# Designing a minibinder for holo-[acyl-carrier-protein] synthase

The target is bacterial holo-[acyl-carrier-protein] synthase.

Target sequence: MYIGIDIIEIKRIERLFSSNEGFLRKIYTEKEVEYCNQKKNKYQHFAARFATKEAVFKALGTGWIGAMKWTDIELLNDEMGKPYLNLYGSVKELANKKNINNISVSVSHCRDYAIAQVLLVPGSM

Starting binder sequence: MKKYKNMTEKEKEELLDSFIDEAMEEMKQYSKENPDKNPGEKFGEIILNGFDRFIKFSKELDQ

The two are predicted to dock like this:
Amino acid sequence: MYIGIDIIEIKRIERLFSSNEGFLRKIYTEKEVEYCNQKKNKYQHFAARFATKEAVFKALGTGWIGAMKWTDIELLNDEMGKPYLNLYGSVKELANKKNINNISVSVSHCRDYAIAQVLLVPGSM
Amino acid sequence: MKKYKNMTEKEKEELLDSFIDEAMEEMKQYSKENPDKNPGEKFGEIILNGFDRFIKFSKELDQ
């Protein structure tokens, strides 16, 4: 079982948006951008997604390797509002190599910070 | 160098990429210097600091 946790200052994300919208395409999937832009407090939702991606990289323990992208890690919400993760590309390939077949994510925030925790659970062989 | 606000979207993206590349090199160096540590623990700080440098540079170009 692999665990990652990350906390991020929401204002750091807000400053990025004030400077350059181009980073959106590098960090977030189109579905993530669409979801966050619908929210009144959009920066906390963008910050939570950034923290989630960083938590996944911590849980994998390899850092950034190969052709990995932030968009290989996608945090979405189901109809009940429950967060879930999709993995793509090189990140998915690494998770498969580690036999990860279950992913749990939890996200929370206060006024100034967003936090994400991720569990990557190997399956029975 | 032209003002940031006058750059095309491609030029702005290439500029951002240069700061990301610099951060990725810093991450590689960190990993070499700390082979017994989880490299993911430092990556968030390194990349966010790279974005901060990009923001500062872009504002200076427009002054």
């Amino acid at each position: 079982m692999y665990i990652g946790i990350d906390i991020i200052e929401i204002k750091r994300i807000e400053r990025l948006f004030s400077s350059n919208e181009g980073f959106l395409r590098k960090i977030y999937t189109e579905k993530e951008v669409e979801y966050c832009n619908q929210k009144k407090n959009k920066y906390q939702h963008f910050a939570a997604r950034f923290a989630t991606k960083e938590a996944v990289f911590k849980a994998l323990g390899t850092g950034w390797i190969g052709a990995m992208k932030w968009t290989d890690i996608e945090l979405l919400n189901d109809e009940m509002g429950k967060p879930y993760l999709n993995l793509y590309g090189s990140v998915k390939e690494l998770a498969n190599k580690k036999n990860i077949n279950n992913i749990s994510v939890s996200v929370s925030h206060c006024r100034d910070y967003a936090i994400a925790q991720v569990l990557l659970v190997p399956g029975s062989m | 160098m032209k003002k940031y606000k006058n750059m095309t979207e491609k030029e702005k993206e290439e500029l951002l990429d240069s700061f990301i590349d610099e951060a990725m090199e810093e991450m590689k160096q960190y990993s070499k210097e700390n082979p017994d540590k989880n490299p993911g623990e430092k990556f968030g700080e390194i990349i966010l600091n790279g974005f901060d440098r990009f923001i500062k540079f872009s504002k200076e170009l427009d002054q």

All structures and binding effects here are computed predictions, not measurements.

## 1. Glutamate 13 to isoleucine

Problem: Is changing glutamate 13 to isoleucine, in the binder's first helix, expected to keep, gain or lose binding?

Solution: It is likely to lose binding, so the starting design remains the current lead. Glu13 forms salt bridges with target Arg25 and Lys26, whereas Ile13 only grazes Arg25. An uncharged side chain probably suits this positive patch less well.

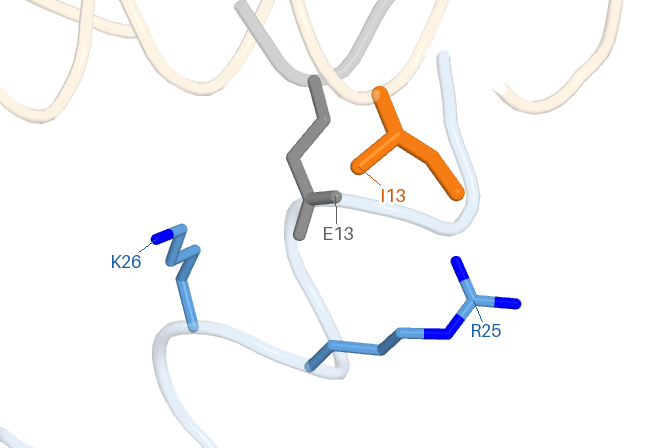
Glutamate 13 to isoleucine near target Arg25 and Lys26, with the old side chain gray, the new one orange and target residues blue. The close-ups each come from a single predicted structure, whose polar contacts are dashed; the text goes by what most predictions agree on, which may be fewer bonds.

## 2. Phenylalanine 43 to alanine

Problem: Would changing phenylalanine 43 to alanine, in the second helix, disrupt predicted binding?

Solution: No, it enhances predicted binding, and this design becomes the current lead. Phe43 rests against target Glu54, Trp64 and Trp70; Ala43 retains only Trp64. Meanwhile, binder Ile47 reaches target Phe50 and binder Phe51 reaches target Phe23. Removing the ring may let the helix settle differently, although some other contacts disappear.

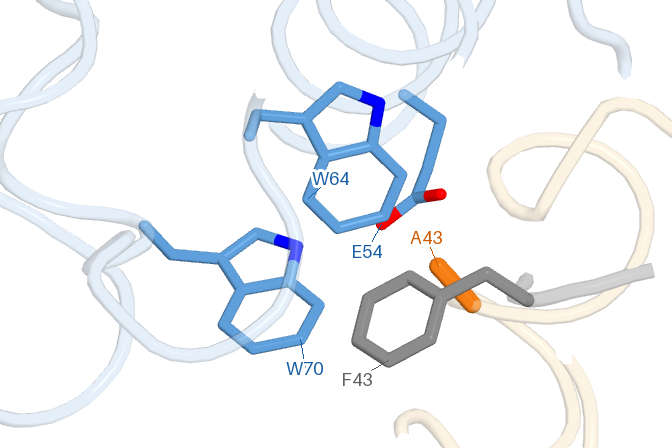
Phenylalanine 43 to alanine, with target Glu54, Trp64 and Trp70.

## 3. Leucine 16 to phenylalanine

Problem: For predicted binding, is leucine 16 to phenylalanine, in the first helix, an upgrade or a downgrade?

Solution: Neither; it is a sideways move and is not kept. Both side chains touch target Phe23 and Lys26, and the ring also reaches the target's own Leu16. Neighboring contacts come and go, and either hydrophobic residue appears adequate.

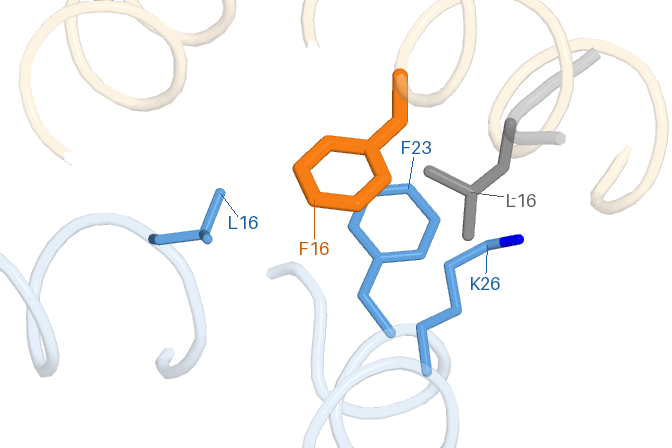
Binder leucine 16 to phenylalanine, with target Leu16, Phe23 and Lys26.

## 4. Glutamate 13 to lysine

Problem: Does changing glutamate 13 to lysine damage the modelled interface?

Solution: Yes, binding likely suffers severely, and the current lead stays. Glu13 pairs with target Lys26, but with Lys13 the binder cannot be placed reliably. Repulsion between positive charges is a plausible cause, and would explain why lysine fares worse than neutral isoleucine.

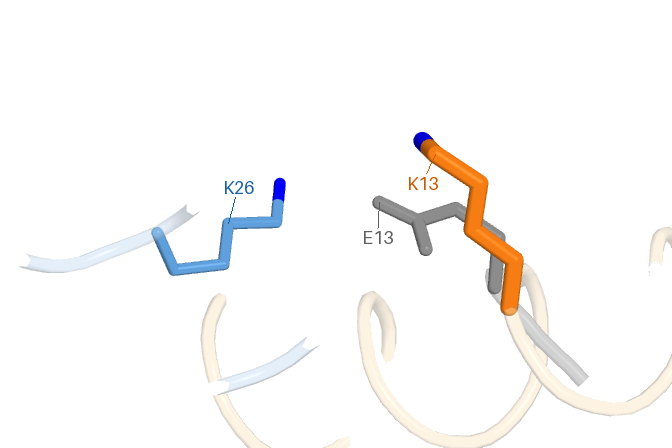
Glutamate 13 to lysine, with target Lys26.

## 5. Glycine 40 to lysine

Problem: Should we expect glycine 40 to lysine, early in the second helix, to keep, gain or lose binding?

Solution: Expect a large loss; the change is dropped. Gly40 makes faint contact with target Glu54, Phe57, Lys58 and Trp64. Lys40 lies against target Phe57, Leu60 and Met68 and hydrogen-bonds to the backbone of Gly61 and Gly63. These additions may not repay the cost of squeezing a charge into largely hydrophobic surroundings.

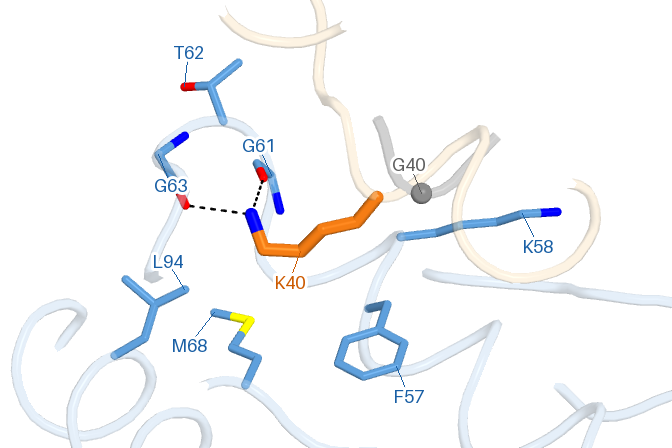
Glycine 40 to lysine, with target Phe57, Lys58, Gly61, Thr62, Gly63 and Met68.

## 6. Proline 39 to tyrosine

Problem: Would proline 39 to tyrosine, at the start of the second helix, disrupt predicted binding?

Solution: Yes, predicted binding weakens, so proline stays. Pro39 nestles against Gly61, Thr62 and Trp64 in a target loop. Tyr39 trades Gly61 for Phe57 and Gly63, while binder Ile20 loses target Lys26. Proline often suits a helix's first turn, and its compact rigidity may matter more than tyrosine's reach.

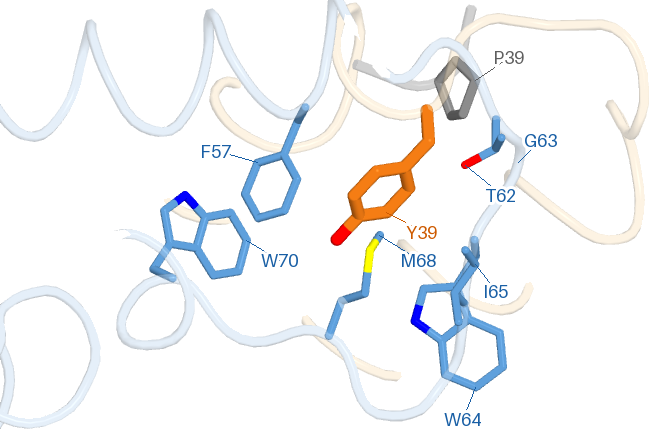
Proline 39 to tyrosine, with target Phe57, Thr62, Gly63 and Trp64.

## 7. Aspartate 17 to glutamate

Problem: Is aspartate 17 to glutamate, in the first helix, a predicted upgrade or downgrade?

Solution: It is a steep downgrade and is discarded. Both residues form a salt bridge with target Lys26, so the contacts do not explain the result. Preserving charge does not guarantee a harmless change.

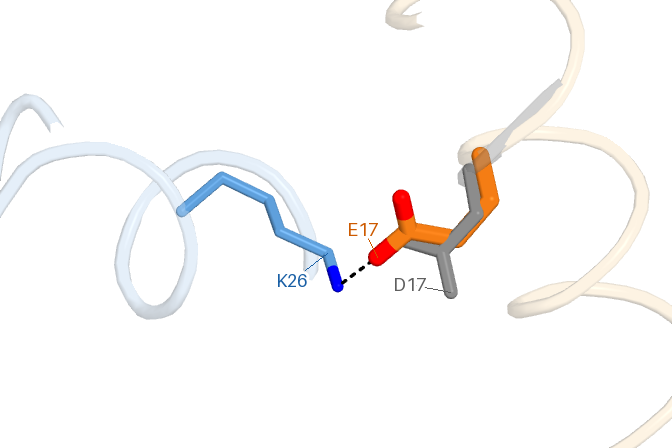
Aspartate 17 to glutamate, with target Lys26.

## 8. Phenylalanine 51 to tyrosine

Problem: Can you tell whether phenylalanine 51 to tyrosine, in the second helix, damages the modelled interface?

Solution: Binding likely holds, and the current lead is unchanged. Phe51 sits among target Leu16, Phe23 and Ile27. Tyr51 exchanges Ile27 for Asn20 and hydrogen-bonds to target Ser19. The polar edge of this patch seems to accommodate the hydroxyl without rewarding it.

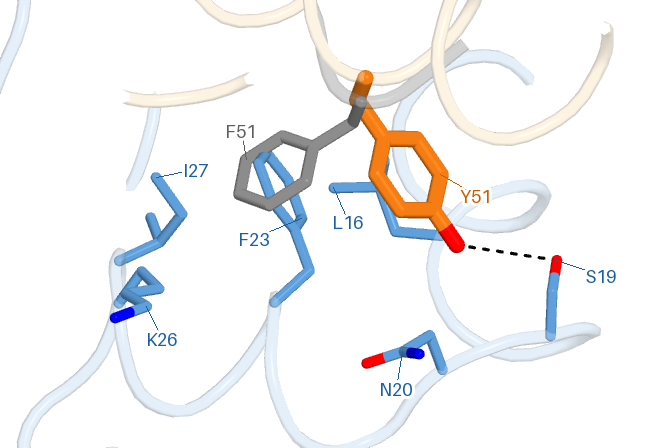
Phenylalanine 51 to tyrosine, with target Leu16, Ser19, Asn20, Phe23 and Ile27.

## 9. Isoleucine 47 to proline

Problem: Is isoleucine 47 to proline, midway along the second helix, expected to keep, gain or lose binding?

Solution: It is likely to lose a great deal and is set aside. Ile47 fits against target Phe50 and Trp70, while the proline design yields no trustworthy bound arrangement. Proline lacks the backbone hydrogen a helix needs, so it may distort the helix as well as remove hydrophobic contact.

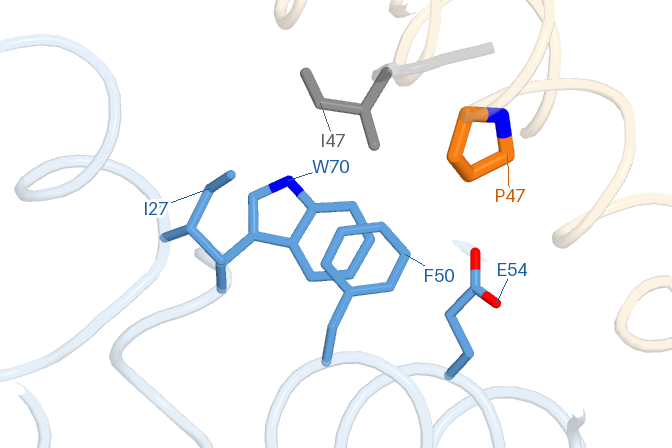
Isoleucine 47 to proline, with target Ile27, Phe50, Glu54 and Trp70.

## 10. Glycine 44 to valine

Problem: Would glycine 44 to valine, also in the second helix, disrupt predicted binding?

Solution: Yes, predicted binding is badly disrupted, and glycine stays. The backbone of Gly44 hydrogen-bonds to target Glu54; with Val44, the binder's placement becomes uncertain. Such a close approach probably leaves no room for a branched side chain.

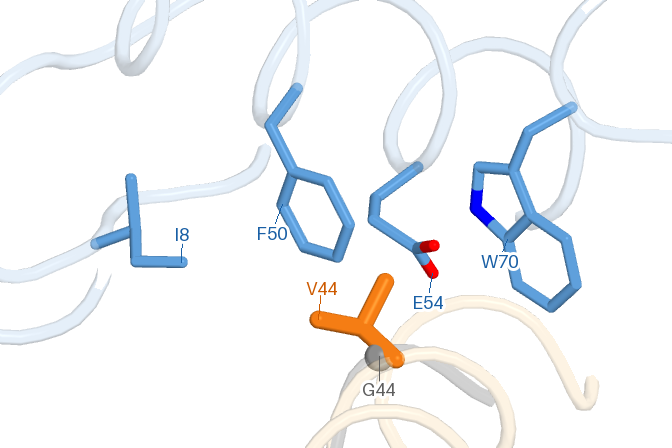
Glycine 44 to valine, laid onto the earlier design's pose, with target Ile8, Phe50, Glu54 and Trp70.

## 11. Isoleucine 20 to valine

Problem: For predicted binding, is isoleucine 20 to valine, in the first helix, an upgrade or a downgrade?

Solution: It is a major upgrade and becomes the current lead, carrying Ala43 along. Both residues lean on target Lys26. Elsewhere, binder Leu48 gains target Phe17, and binder Glu13 loses its salt bridge to Lys26, so that bridge appears dispensable here. These small shifts leave the size of the gain unexplained.

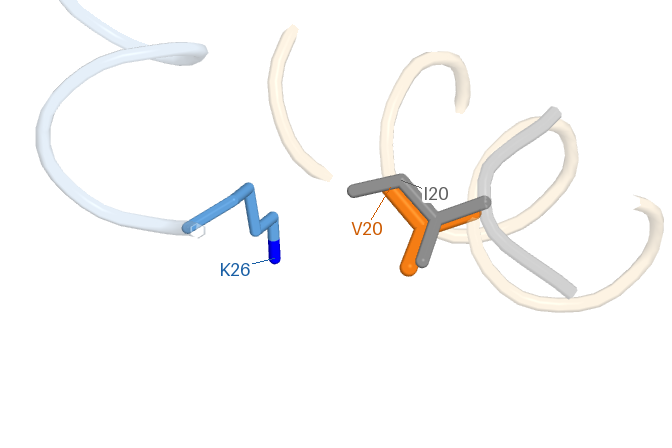
Isoleucine 20 to valine, with target Lys26.

## 12. Isoleucine 47 to glycine

Problem: Does isoleucine 47 to glycine damage the modelled interface?

Solution: Yes, binding likely suffers greatly, so isoleucine stays. Its contacts with target Phe50 and Trp70 give way to a faint brush with Trp64 and Trp70, and new backbone hydrogen bonds elsewhere do not compensate. Like proline, glycine probably leaves this aromatic site underfilled and makes the helix less stable.

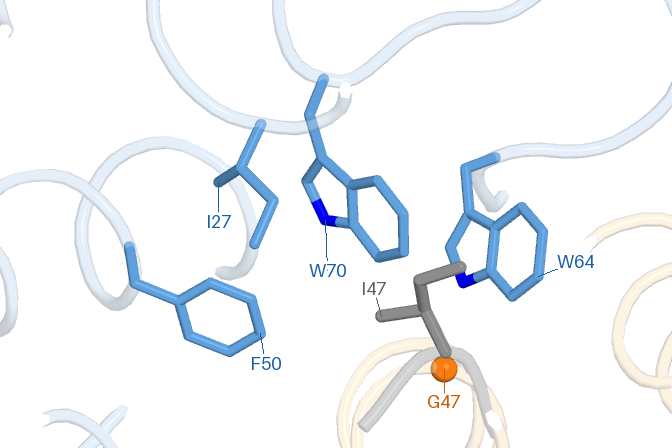
Isoleucine 47 to glycine, with target Ile27, Phe50, Trp64 and Trp70.

## 13. Methionine 24 to glutamine

Problem: Should we expect methionine 24 to glutamine, in the first helix, to keep, gain or lose binding?

Solution: Expect a gain; Gln24 joins Val20 and Ala43 in the current lead. Met24 touches target Met68. Gln24 instead lies along target Trp64 and Ile65 and hydrogen-bonds to the backbone of Trp64 and Gly66. Binder Val20 and Ala23 also reach Trp64. The amide probably helps by satisfying exposed backbone groups in this loop.

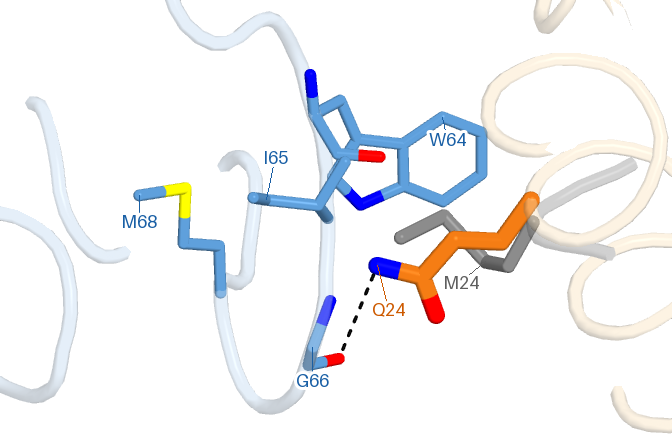
Methionine 24 to glutamine, with target Trp64, Ile65, Gly66 and Met68.

## 14. Asparagine 38 to tyrosine

Problem: Would asparagine 38 to tyrosine, in the loop between the binder's helices, disrupt predicted binding?

Solution: Yes, predicted binding declines, and asparagine stays. Both residues hydrogen-bond to the backbone of target Lys58, and tyrosine adds surface contact with it. However, binder Gln24 loses its hydrogen bond to target Trp64, and binder Pro39 and Ala43 lose target Gly63 and Phe57, respectively. The ring may nudge its neighbors out of place.

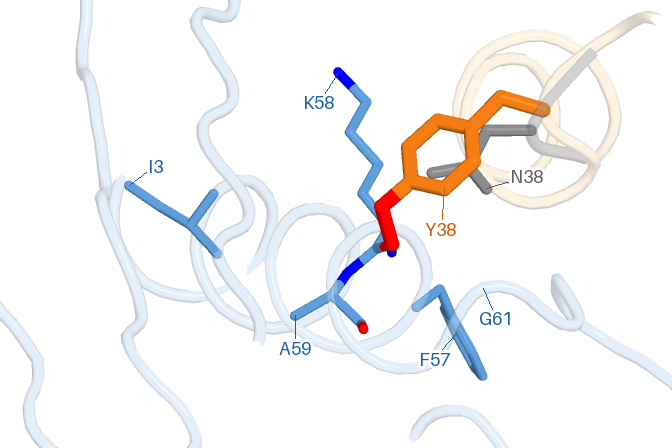
Asparagine 38 to tyrosine, with target Phe57, Lys58, Ala59 and Gly61.

## 15. Leucine 16 to asparagine

Problem: Is changing binder leucine 16 to asparagine a predicted upgrade or downgrade?

Solution: It is a downgrade and is not kept. Leucine covers target Gly22, Phe23 and Lys26, while asparagine retains only Phe23. Binder Ile55 also loses target Phe23. Since phenylalanine is tolerated here, hydrophobic bulk seems more important than exact shape.

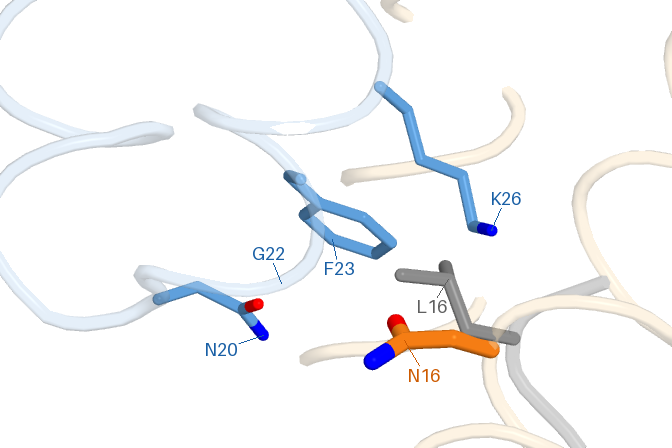
Leucine 16 to asparagine, with target Asn20, Gly22, Phe23 and Lys26.

## 16. Isoleucine 55 to methionine

Problem: Can you tell whether isoleucine 55 to methionine, late in the second helix, damages the modelled interface?

Solution: Binding likely holds, and the current lead stands. Met55 preserves isoleucine's contact with target Phe23 and extends to Ser19. Either nonpolar side chain seems to cover the ring well enough.

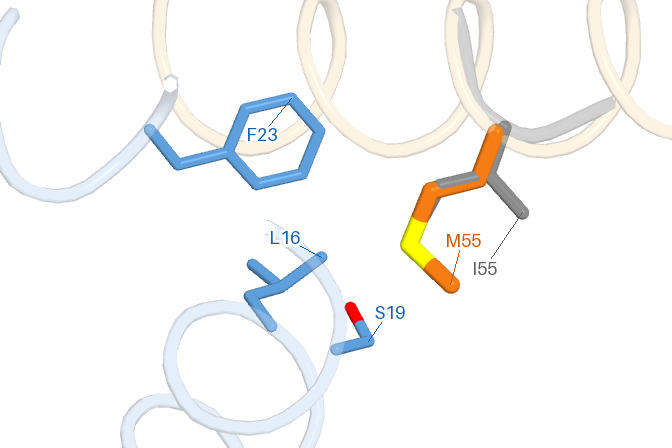
Isoleucine 55 to methionine, with target Leu16, Ser19 and Phe23.

## 17. Valine 20 to methionine

Problem: Is valine 20 to methionine expected to keep, gain or lose binding?

Solution: It is likely to keep it, so valine stays. Both residues touch target Lys26 and Trp64, though binder Gln24 loses target Ile65. Because the longer methionine does about as well, small size alone is unlikely to explain valine's advantage over isoleucine.

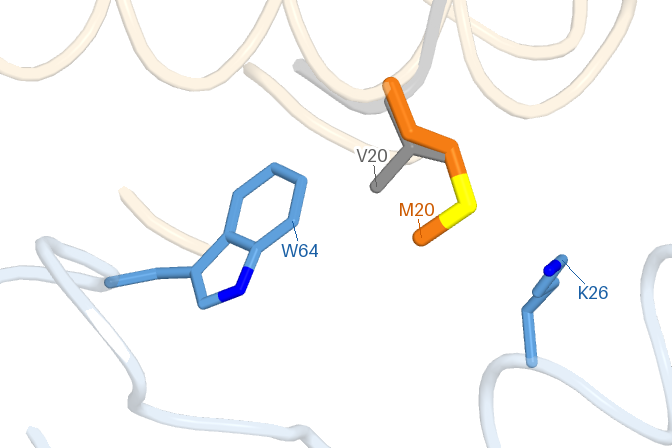
Valine 20 to methionine, with target Lys26 and Trp64.

## 18. Alanine 43 to glutamate

Problem: Would alanine 43 to glutamate disrupt predicted binding?

Solution: Yes, predicted binding falls sharply, and alanine stays. In the current lead, Ala43 meets target Phe57 and Trp70. Glu43 adds contact with target Gly63 and Trp64, including a hydrogen bond to the Trp64 backbone that binder Gln24 now loses. It also brings a negative charge close to target Glu54. Repulsion probably compounds the crowding that phenylalanine may cause here.

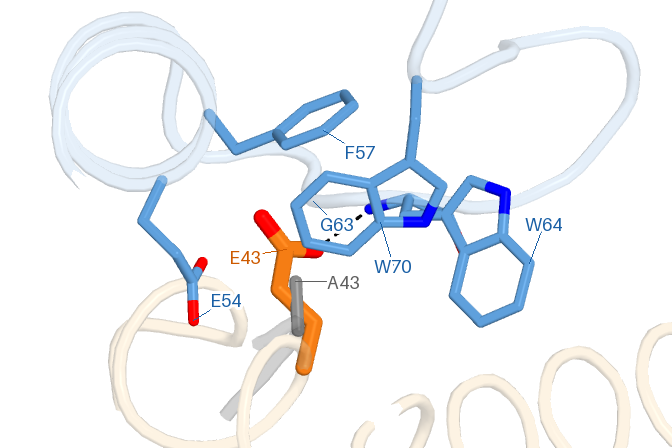
Alanine 43 to glutamate, with target Glu54, Phe57, Gly63, Trp64 and Trp70.

## The best design and what the target wants

The best design combines phenylalanine 43 to alanine, isoleucine 20 to valine and methionine 24 to glutamine. It is predicted to bind far better than the starting design, through a confidently modelled interface.

Final binder sequence: MKKYKNMTEKEKEELLDSFVDEAQEEMKQYSKENPDKNPGEKAGEIILNGFDRFIKFSKELDQ

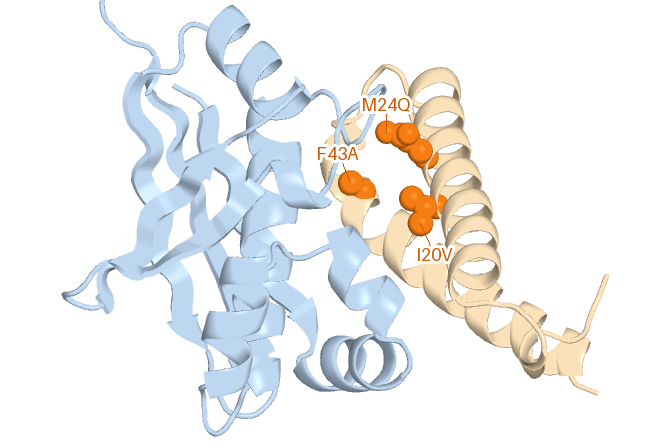
The final complex, with the target pale blue, the binder pale orange and side chains that differ from the start as orange spheres.

Along the binder's second helix, the predictions favor a hydrophobic face: Ile47 against target Phe50, Trp64 and Trp70, an aromatic ring at 51, and isoleucine or methionine at 55 against target Phe23. They prefer little bulk earlier in that helix, with Pro39, Gly40, Ala43 and Gly44 following Asn38 in the loop. Binder Leu48 adds hydrophobic contact, while Asn49 and Asp52 engage target Arg12, but none of these is tested by a change.

On the first helix, the predictions favor leucine or phenylalanine at 16, valine or methionine at 20, and glutamine at 24 for bonding to the target's loop backbone. Facing target Lys26, they favor aspartate specifically at 17. Glutamate is preferred at 13 in the earlier designs, although its salt bridge is later lost.

The predictions argue against lysine at binder positions 13 and 40, glutamate at 43, asparagine at 16, proline or glycine at 47, and added bulk at 38, 39 or 44. Extra contacts seem to offer little when they bring crowding or like charges together.